The target is a DUF4259 domain-containing protein: MGTWDIGPFDNDTAADWCGTLDDASLEARQGLVHDTLAGAVGTTDELDADVAAEAVAAAALVATQFPGGERAHPHYGPDEPLPDLTGLRALALQTLDRVVTEPSELLELWEESGEGNLWQSGIDRLRTVLAPTPPGEQLAPNLLPAAPVDAPGRPS

The starting design is an 82-residue minibinder: SKWKERYLKRAIYDAPKFPLLIELARAEGNREAERGGKRFLEVLAEYLRTRDERVLDELIVLFRGFKAKFLPPVYAAARRRQ

Computed backbone of the complex, before any changes:
Amino acid sequence: MGTWDIGPFDNDTAADWCGTLDDASLEARQGLVHDTLAGAVGTTDELDADVAAEAVAAAALVATQFPGGERAHPHYGPDEPLPDLTGLRALALQTLDRVVTEPSELLELWEESGEGNLWQSGIDRLRTVLAPTPPGEQLAPNLLPAAPVDAPGRPS
Amino acid sequence: SKWKERYLKRAIYDAPKFPLLIELARAEGNREAERGGKRFLEVLAEYLRTRDERVLDELIVLFRGFKAKFLPPVYAAARRRQ
């Protein structure tokens, strides 16, 4: 399978998998993303590189729906709308942990290429987005930079 | 046909990278990759002139084949040389 860069969508396996999402109905897409993630997590023997590549793309799509998530590649990611994937947050994180845990064919290939550190840094960025939010997540009211708490339009 | 439209968009998007990648293939002595990249650019130009579906079919085969010849280390080296 062709691979040309370290990103989640920079390979033919991920790009073709995104095409299967586009070809499915909107209602079916959440299940396809779920099943791709679960398939990787559920693999206790050698994780095939193709299964892992699809799973990394699926996790990247989940990550797009959380703060700090990078958008999917505009040309190699999916073209069609995605449903709410936020319920898959924990599964996506487990998936990324599995992909970087031996036995993993994709991990072995990246390490053999000499670009394993860069690839894993991209995986770590996804993990950071998907990890539970630290205590104290911002819940402050919508305040203008110079406006007092008595913003116009709110009765006091 | 949606699959072909997706790959045409990708080919157009990536086409500006091909001159550098062809140069790298030449410098490494990879004659097959050099020929493939040059042929891709020729067929892309032909498709844009003619919009012939048979030319599109050939373009997609060349595009996927050329990208498969570049491993991440080669592509990373191309980025560093820019």

The site has an acidic side, with target Asp12, Asp16 and Asp23 in helical structure, and an aromatic side, with Trp4, His73, His75 and Tyr76 in loops. The binder meets it with helices 1 and 3. None of these binders has been made or assayed; structures and binding effects alike are computed. Each round mutates the best design so far, called the reference.

## Round 1: Y13Q and K67F

As a variant of the reference, Y13Q with K67F is predicted to be a far weaker binder. Binder Tyr13 originally rests against target His73 and His75, while binder Lys67 lies on Trp4 and hydrogen-bonds to Tyr76. The variant has no reliable pose, but glutamine lacks the ring and phenylalanine cannot donate that bond.

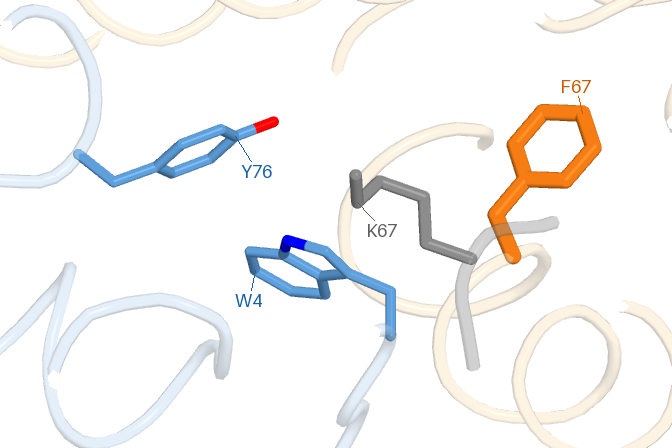
K67F overlaid on the earlier pose, with the old side chain gray, the new one orange, and target Trp4 and Tyr76 blue. In every panel, a dashed line is a polar contact in that particular model; the text follows the consensus of the predictions, so the two can differ.

## Round 2: R6M and F70Y

Judged against the reference, R6M with F70Y confers greatly diminished binding in the model. Binder Arg6 covers target Gly19 and pairs with Asp23, whereas binder Phe70 makes no lasting contact. Losing the charge may matter, though the variant cannot be placed with confidence.

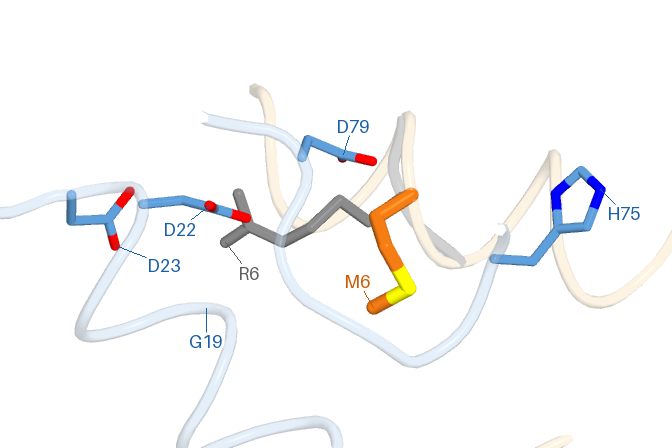
R6M overlaid on the earlier pose, near target Gly19, Asp22 and Asp23.

## Round 3: R6Y and F70S

Predicted engagement of the target wanes sharply with R6Y and F70S. Again no dependable pose emerges. Tyrosine cannot replace the salt bridge to target Asp23 either, but binder position 70 also changes, so the cause stays open.

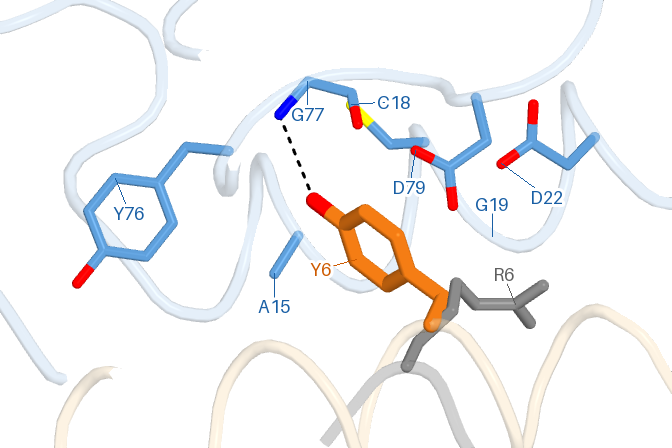
R6Y with target Gly19, Asp22 and Tyr76.

## Round 4: Y7Q and L20V

Y7Q with L20V is expected to make the binder superior to the reference. Binder Tyr7 gives up its hydrogen bond to target Asp16, which glutamine only grazes, and position 20 stays out of steady contact. The pose shifts, and packing is lost between binder Arg10 and target His75, and between binder Tyr75 and target Asp5. These contacts do not explain the gain. Both mutations are carried forward.

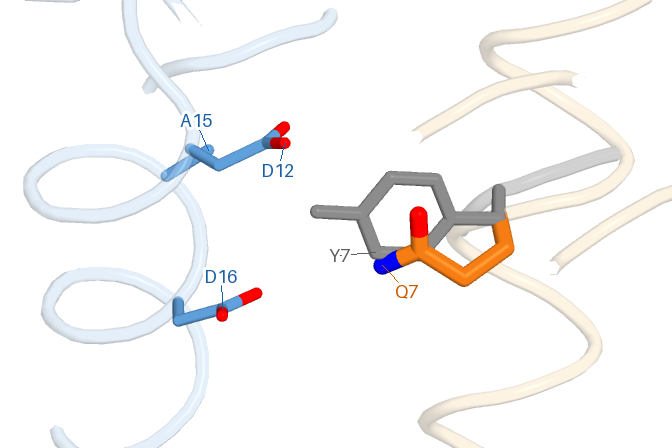
Y7Q with target Asp12, Ala15 and Asp16.

## Round 5: W3K and K9L

For the W3K and K9L variant, computed affinity falls steeply. Binder Trp3 only brushes target Asp16, as binder Lys9 does His75 and Asp79. Such light contacts hardly explain why the variant has no credible pose.

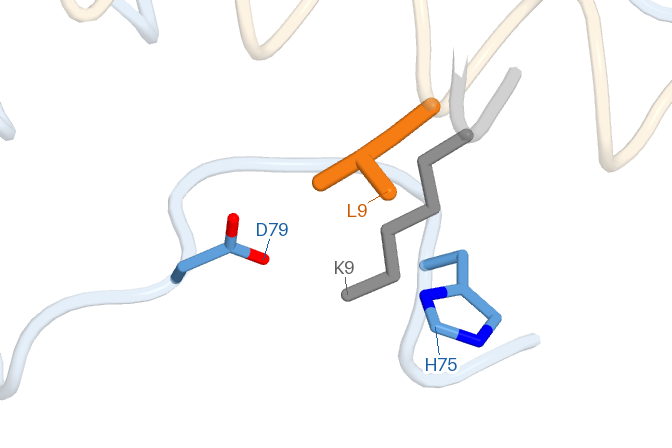
K9L with target His75 and Asp79.

## Round 6: R10L and K67I

The R10L and K67I variant is predicted to bind much less strongly. In the reference, binder Arg10 hydrogen-bonds to the backbone of target His75 and leans on Tyr76, while binder Lys67 lies on Trp4 and now pairs with Asp12. The new pose is uncertain, but removing two positive charges opposite an acidic target could be costly.

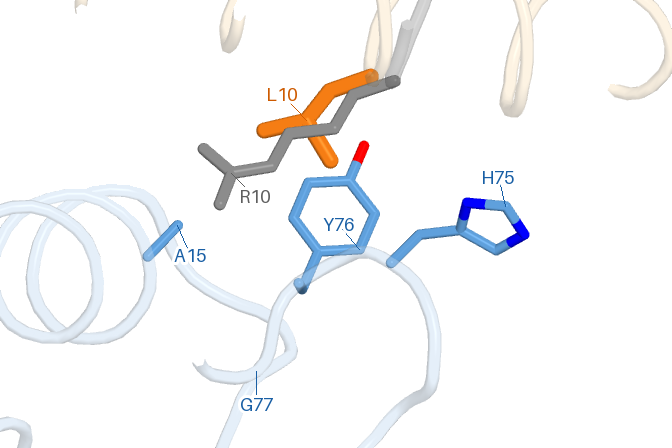
R10L with target His75 and Tyr76.

## Round 7: K9T and R64K

K9T with R64K is modelled as a far weaker binder than the reference. Binder Arg64 lies against target Asp12 and forms a salt bridge with Asp16; lysine pairs with Asp12 instead. Binder Thr9 loses a faint contact with target Asp79, and binder Arg10 regains its packing on His75. Charge alone may be insufficient at position 64, though that mutation is not isolated.

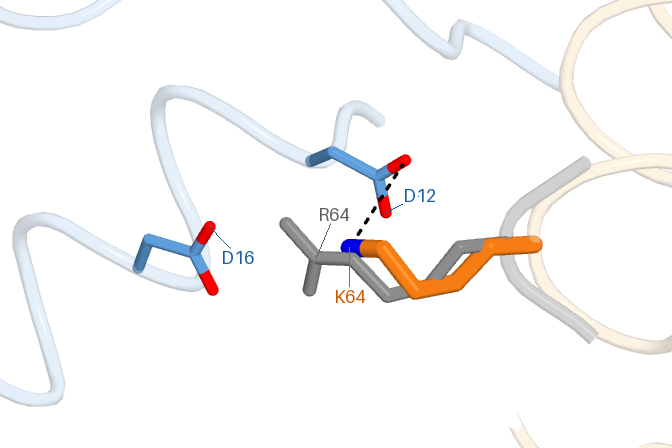
R64K with target Asp12 and Asp16.

## Round 8: Y13L and D14A

Against the reference, Y13L with D14A confers much poorer predicted binding. Binder Tyr13 spans target His73, His75 and Tyr76, and binder Asp14 nestles against Tyr76 and hydrogen-bonds to it. No trustworthy pose remains, plausibly because this loop loses an aromatic partner and a hydrogen-bond acceptor together.

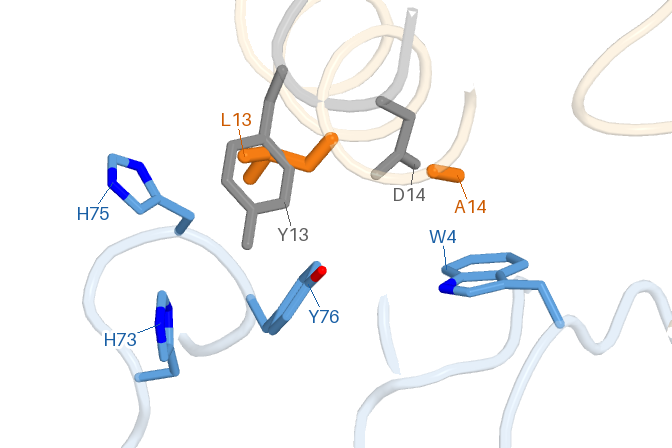
Y13L and D14A with target His73, His75 and Tyr76.

## Round 9: R10K and R64E

With R10K and R64E, modelled engagement drops sharply. The pose is unresolved, but glutamate would put negative charge where binder Arg64 meets target Asp12 and Asp16. Lysine at binder position 10 may also miss arginine's bond to the target His75 backbone.

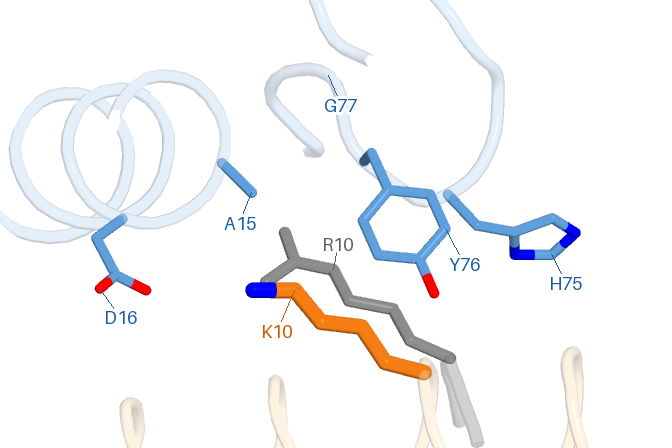
R10K with target Asp16, His75 and Tyr76.

## Round 10: V74A and A77L

V74A with A77L is expected to leave the binder about on par with the reference. Neither original residue touches the target steadily. The pose shifts and binder Ala74 just reaches target Ser113, while binder Leu77 finds no stable partner. Neither mutation is kept.

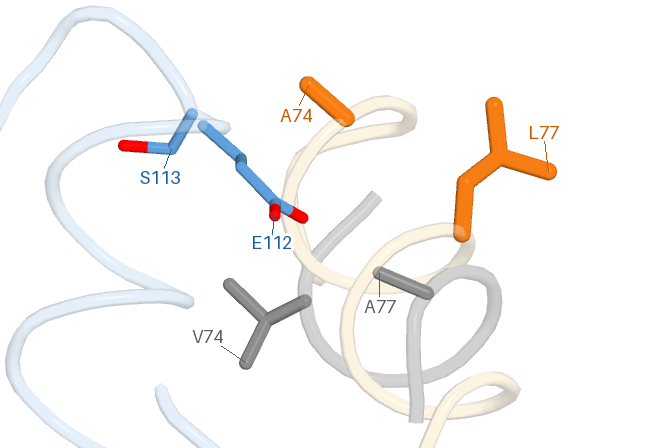
V74A and A77L near target Glu112 and Ser113, with the old binder laid onto the new pose.

## Round 11: V74L

For V74L, predicted affinity rises greatly over the reference. Neither valine nor leucine makes steady target contact here, yet binder Arg64 gains a salt bridge to target Asp12, and binder Tyr75 settles back onto Asp5. The effect looks indirect: leucine favors a helix more than β-branched valine does and may steady helix 3, although alanine's neutral showing alongside A77L suggests that size matters too. V74L joins the reference.

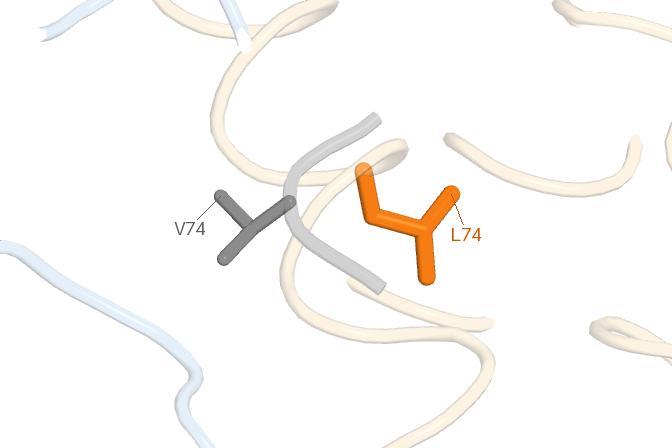
V74L with the old binder laid onto the new pose and no target residue near enough to draw.

## Round 12: R64S and P72S

The R64S and P72S variant is computed to bind far less strongly. Binder Ser72 trades proline's contact with target Trp4 for packing and backbone hydrogen bonding with Thr3. Meanwhile binder Ser64 abandons the salt bridges to Asp12 and Asp16, and binder Tyr75 comes off Trp4. The new bonding apparently cannot offset these losses.

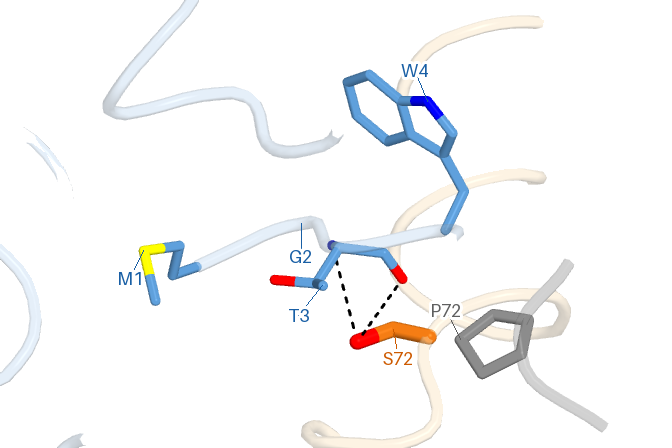
P72S with target Gly2, Thr3 and Trp4.

## Round 13: R10L and P72G

As a variant of the reference, R10L with P72G is predicted to be a stronger binder. Binder Leu10 loses arginine's backbone hydrogen bond but still sits against target His75 and Tyr76, and binder Tyr13 gains packing on Tyr76. Binder Gly72 only skims Trp4, and binder Arg64 loses its salt bridge to Asp12.

Nonpolar contact with the rings seems sufficient at position 10, which casts suspicion on K67I in round 6. Neither mutation can be credited alone, and both are carried forward.

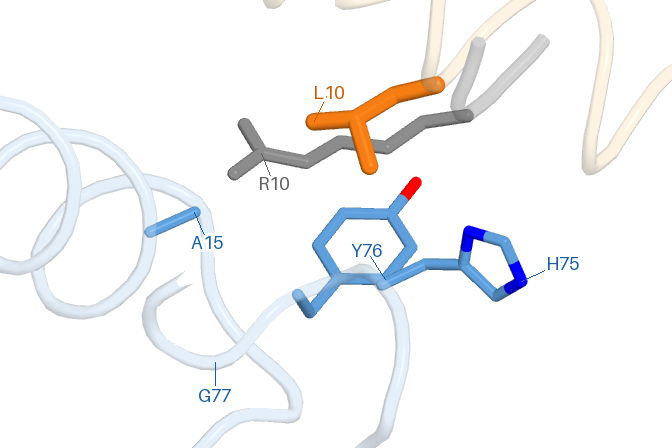
R10L with target Ala15, His75 and Tyr76.

## Round 14: K67G

Judged against the reference, K67G confers severely diminished binding in the model. Binder Lys67 lies along target Trp4, pairs with Asp12 and hydrogen-bonds to Tyr76; glycine merely brushes Gly2 and Thr3. This single mutation suggests that lysine's hydrocarbon stem and charged tip tie the aromatic and acidic sides of the site together.

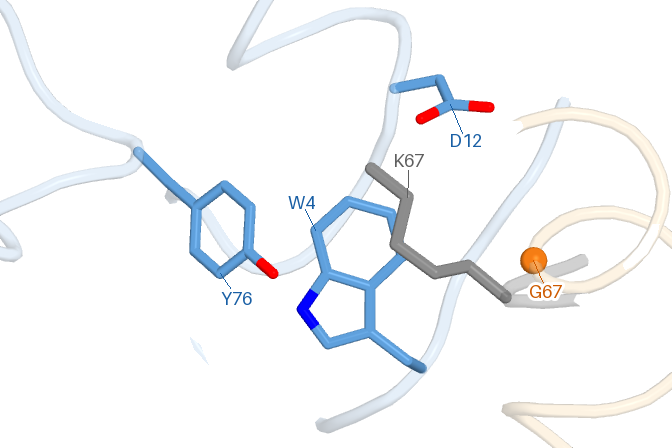
K67G with target Trp4, Asp12 and Tyr76.

## Round 15: K2M and A68I

Predicted engagement wanes with K2M and A68I. Binder Met2 rests on target Asp23, which lysine scarcely reached, and position 68 still only grazes target Gly2. Methionine is a poor partner for a carboxylate, so closer contact may not repay the lost long-range attraction.

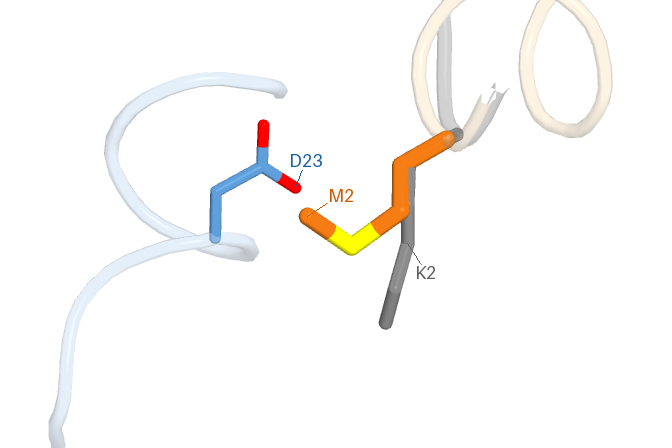
K2M with target Asp23.

## Round 16: R6M and Q7R

R6M with Q7R is expected to make the binder far inferior to the reference. Binder Arg6 covers target Gly19, and binder Gln7 lightly touches Asp16. Net charge is preserved, yet no convincing pose results, so the arginine's placement may matter.

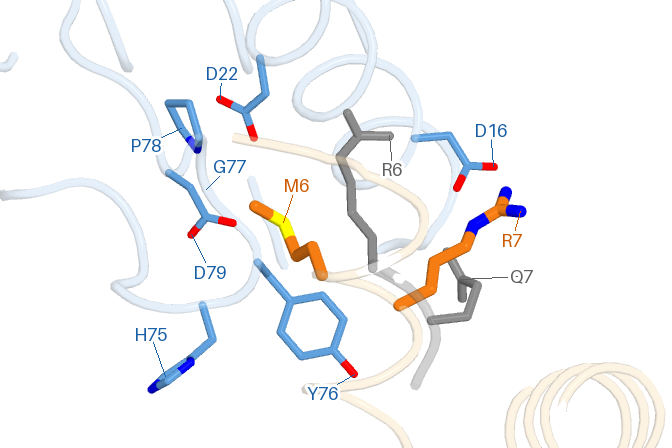
R6M and Q7R overlaid on the earlier pose, near target Asp16, Asp22 and Asp79.

## Round 17: W3N and A68N

For W3N with A68N, computed affinity falls a long way. Binder Trp3 by now hydrogen-bonds to target Asp16, a contact the shorter asparagine loses. Binder Asn68 barely reaches Asp12, and binder Lys67 loses its bond to Tyr76. Either loss could contribute.

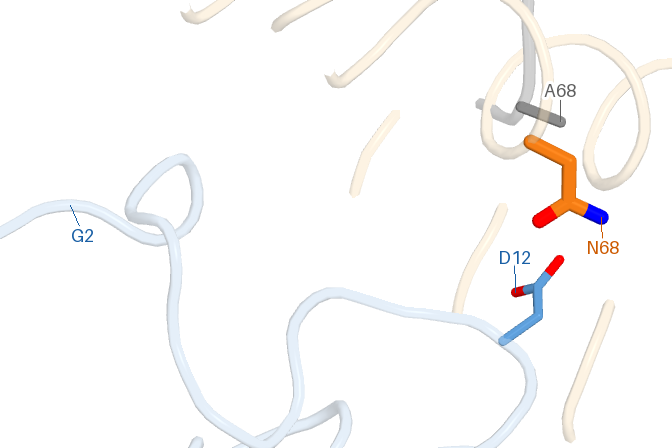
A68N with target Gly2 and Asp12.

## Round 18: K67R

The K67R variant is predicted to bind much less strongly. Arginine keeps lysine's interactions with target Trp4, Asp12 and Tyr76, and even adds packing on Tyr76. However, binder Trp3 loses its bond to Asp16 and binder Arg64 its packing on Asp12. The bulkier guanidinium may fit at the expense of the surrounding interface.

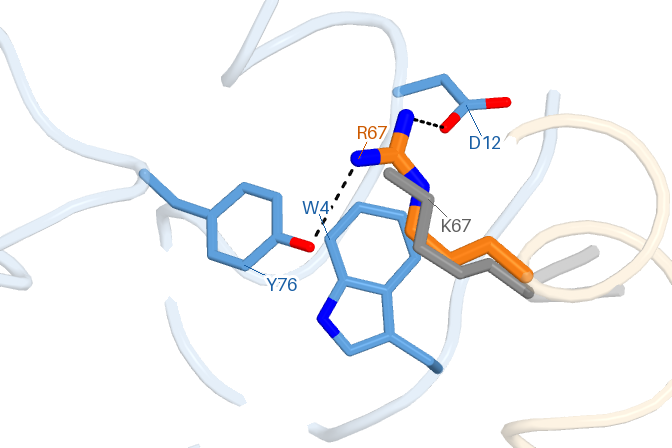
K67R with target Trp4, Asp12 and Tyr76.

## Round 19: R6K and R64V

R6K with R64V is modelled as a far weaker binder than the reference. It has no reliable pose. Valine cannot reproduce binder Arg64's salt bridge to target Asp16, and lysine may cover target Gly19 less well than binder Arg6 does.

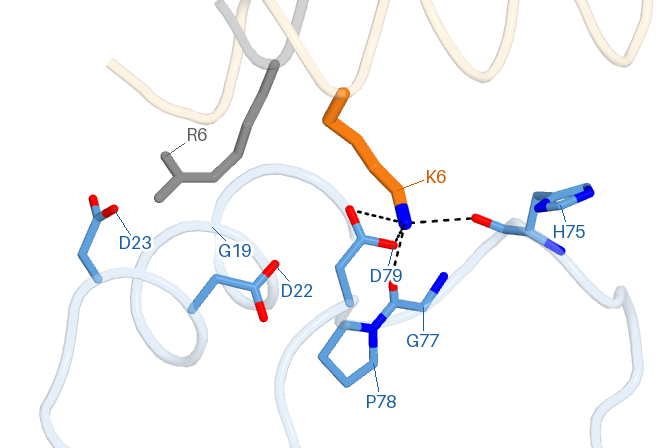
R6K with target Gly19, Asp22 and Asp23.

## What the target wants

The best design comes from round 13 and carries Y7Q, R10L, L20V, P72G and V74L: SKWKERQLKLAIYDAPKFPVLIELARAEGNREAERGGKRFLEVLAEYLRTRDERVLDELIVLFRGFKAKFLGPLYAAARRRQ

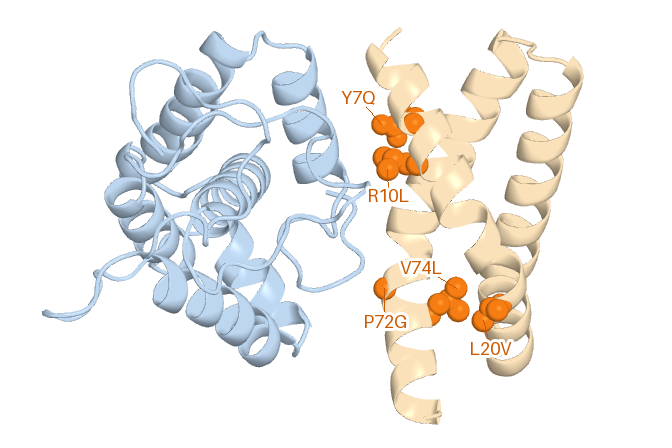
The final complex, with the target pale blue, the binder pale orange, and side chains that differ from the start as orange spheres.

This design has a confidently modelled interface and is predicted to bind far better than the start. On binder helix 3, the predictions favor lysine at 67, linking target Trp4, Asp12 and Tyr76, and arginine at 64, against Asp12 and Asp16. The case for lysine is firmer, since Arg64 is never mutated alone. Binder Leu71 and Tyr75 add packing on target Trp4 and Asp5 respectively, and binder Arg79 pairs with Glu115.

On helix 1, they favor leucine at 10 and an aromatic ring at 13 against target His75 and Tyr76, with an acceptor at 14 for Tyr76. Around these, binder Trp3 bonds to target Asp16, binder Arg6 covers Gly19, and binder Lys9 pairs with Asp79. Leucine is favored at binder position 74 even without steady contact.

The predictions argue against removing or reversing positive charge opposite the target's helical aspartates, and against stripping binder positions 13 and 14 of their ring and acceptor. They also caution against treating lysine and arginine as interchangeable: at this site, the shape of a charged side chain appears to matter along with its sign.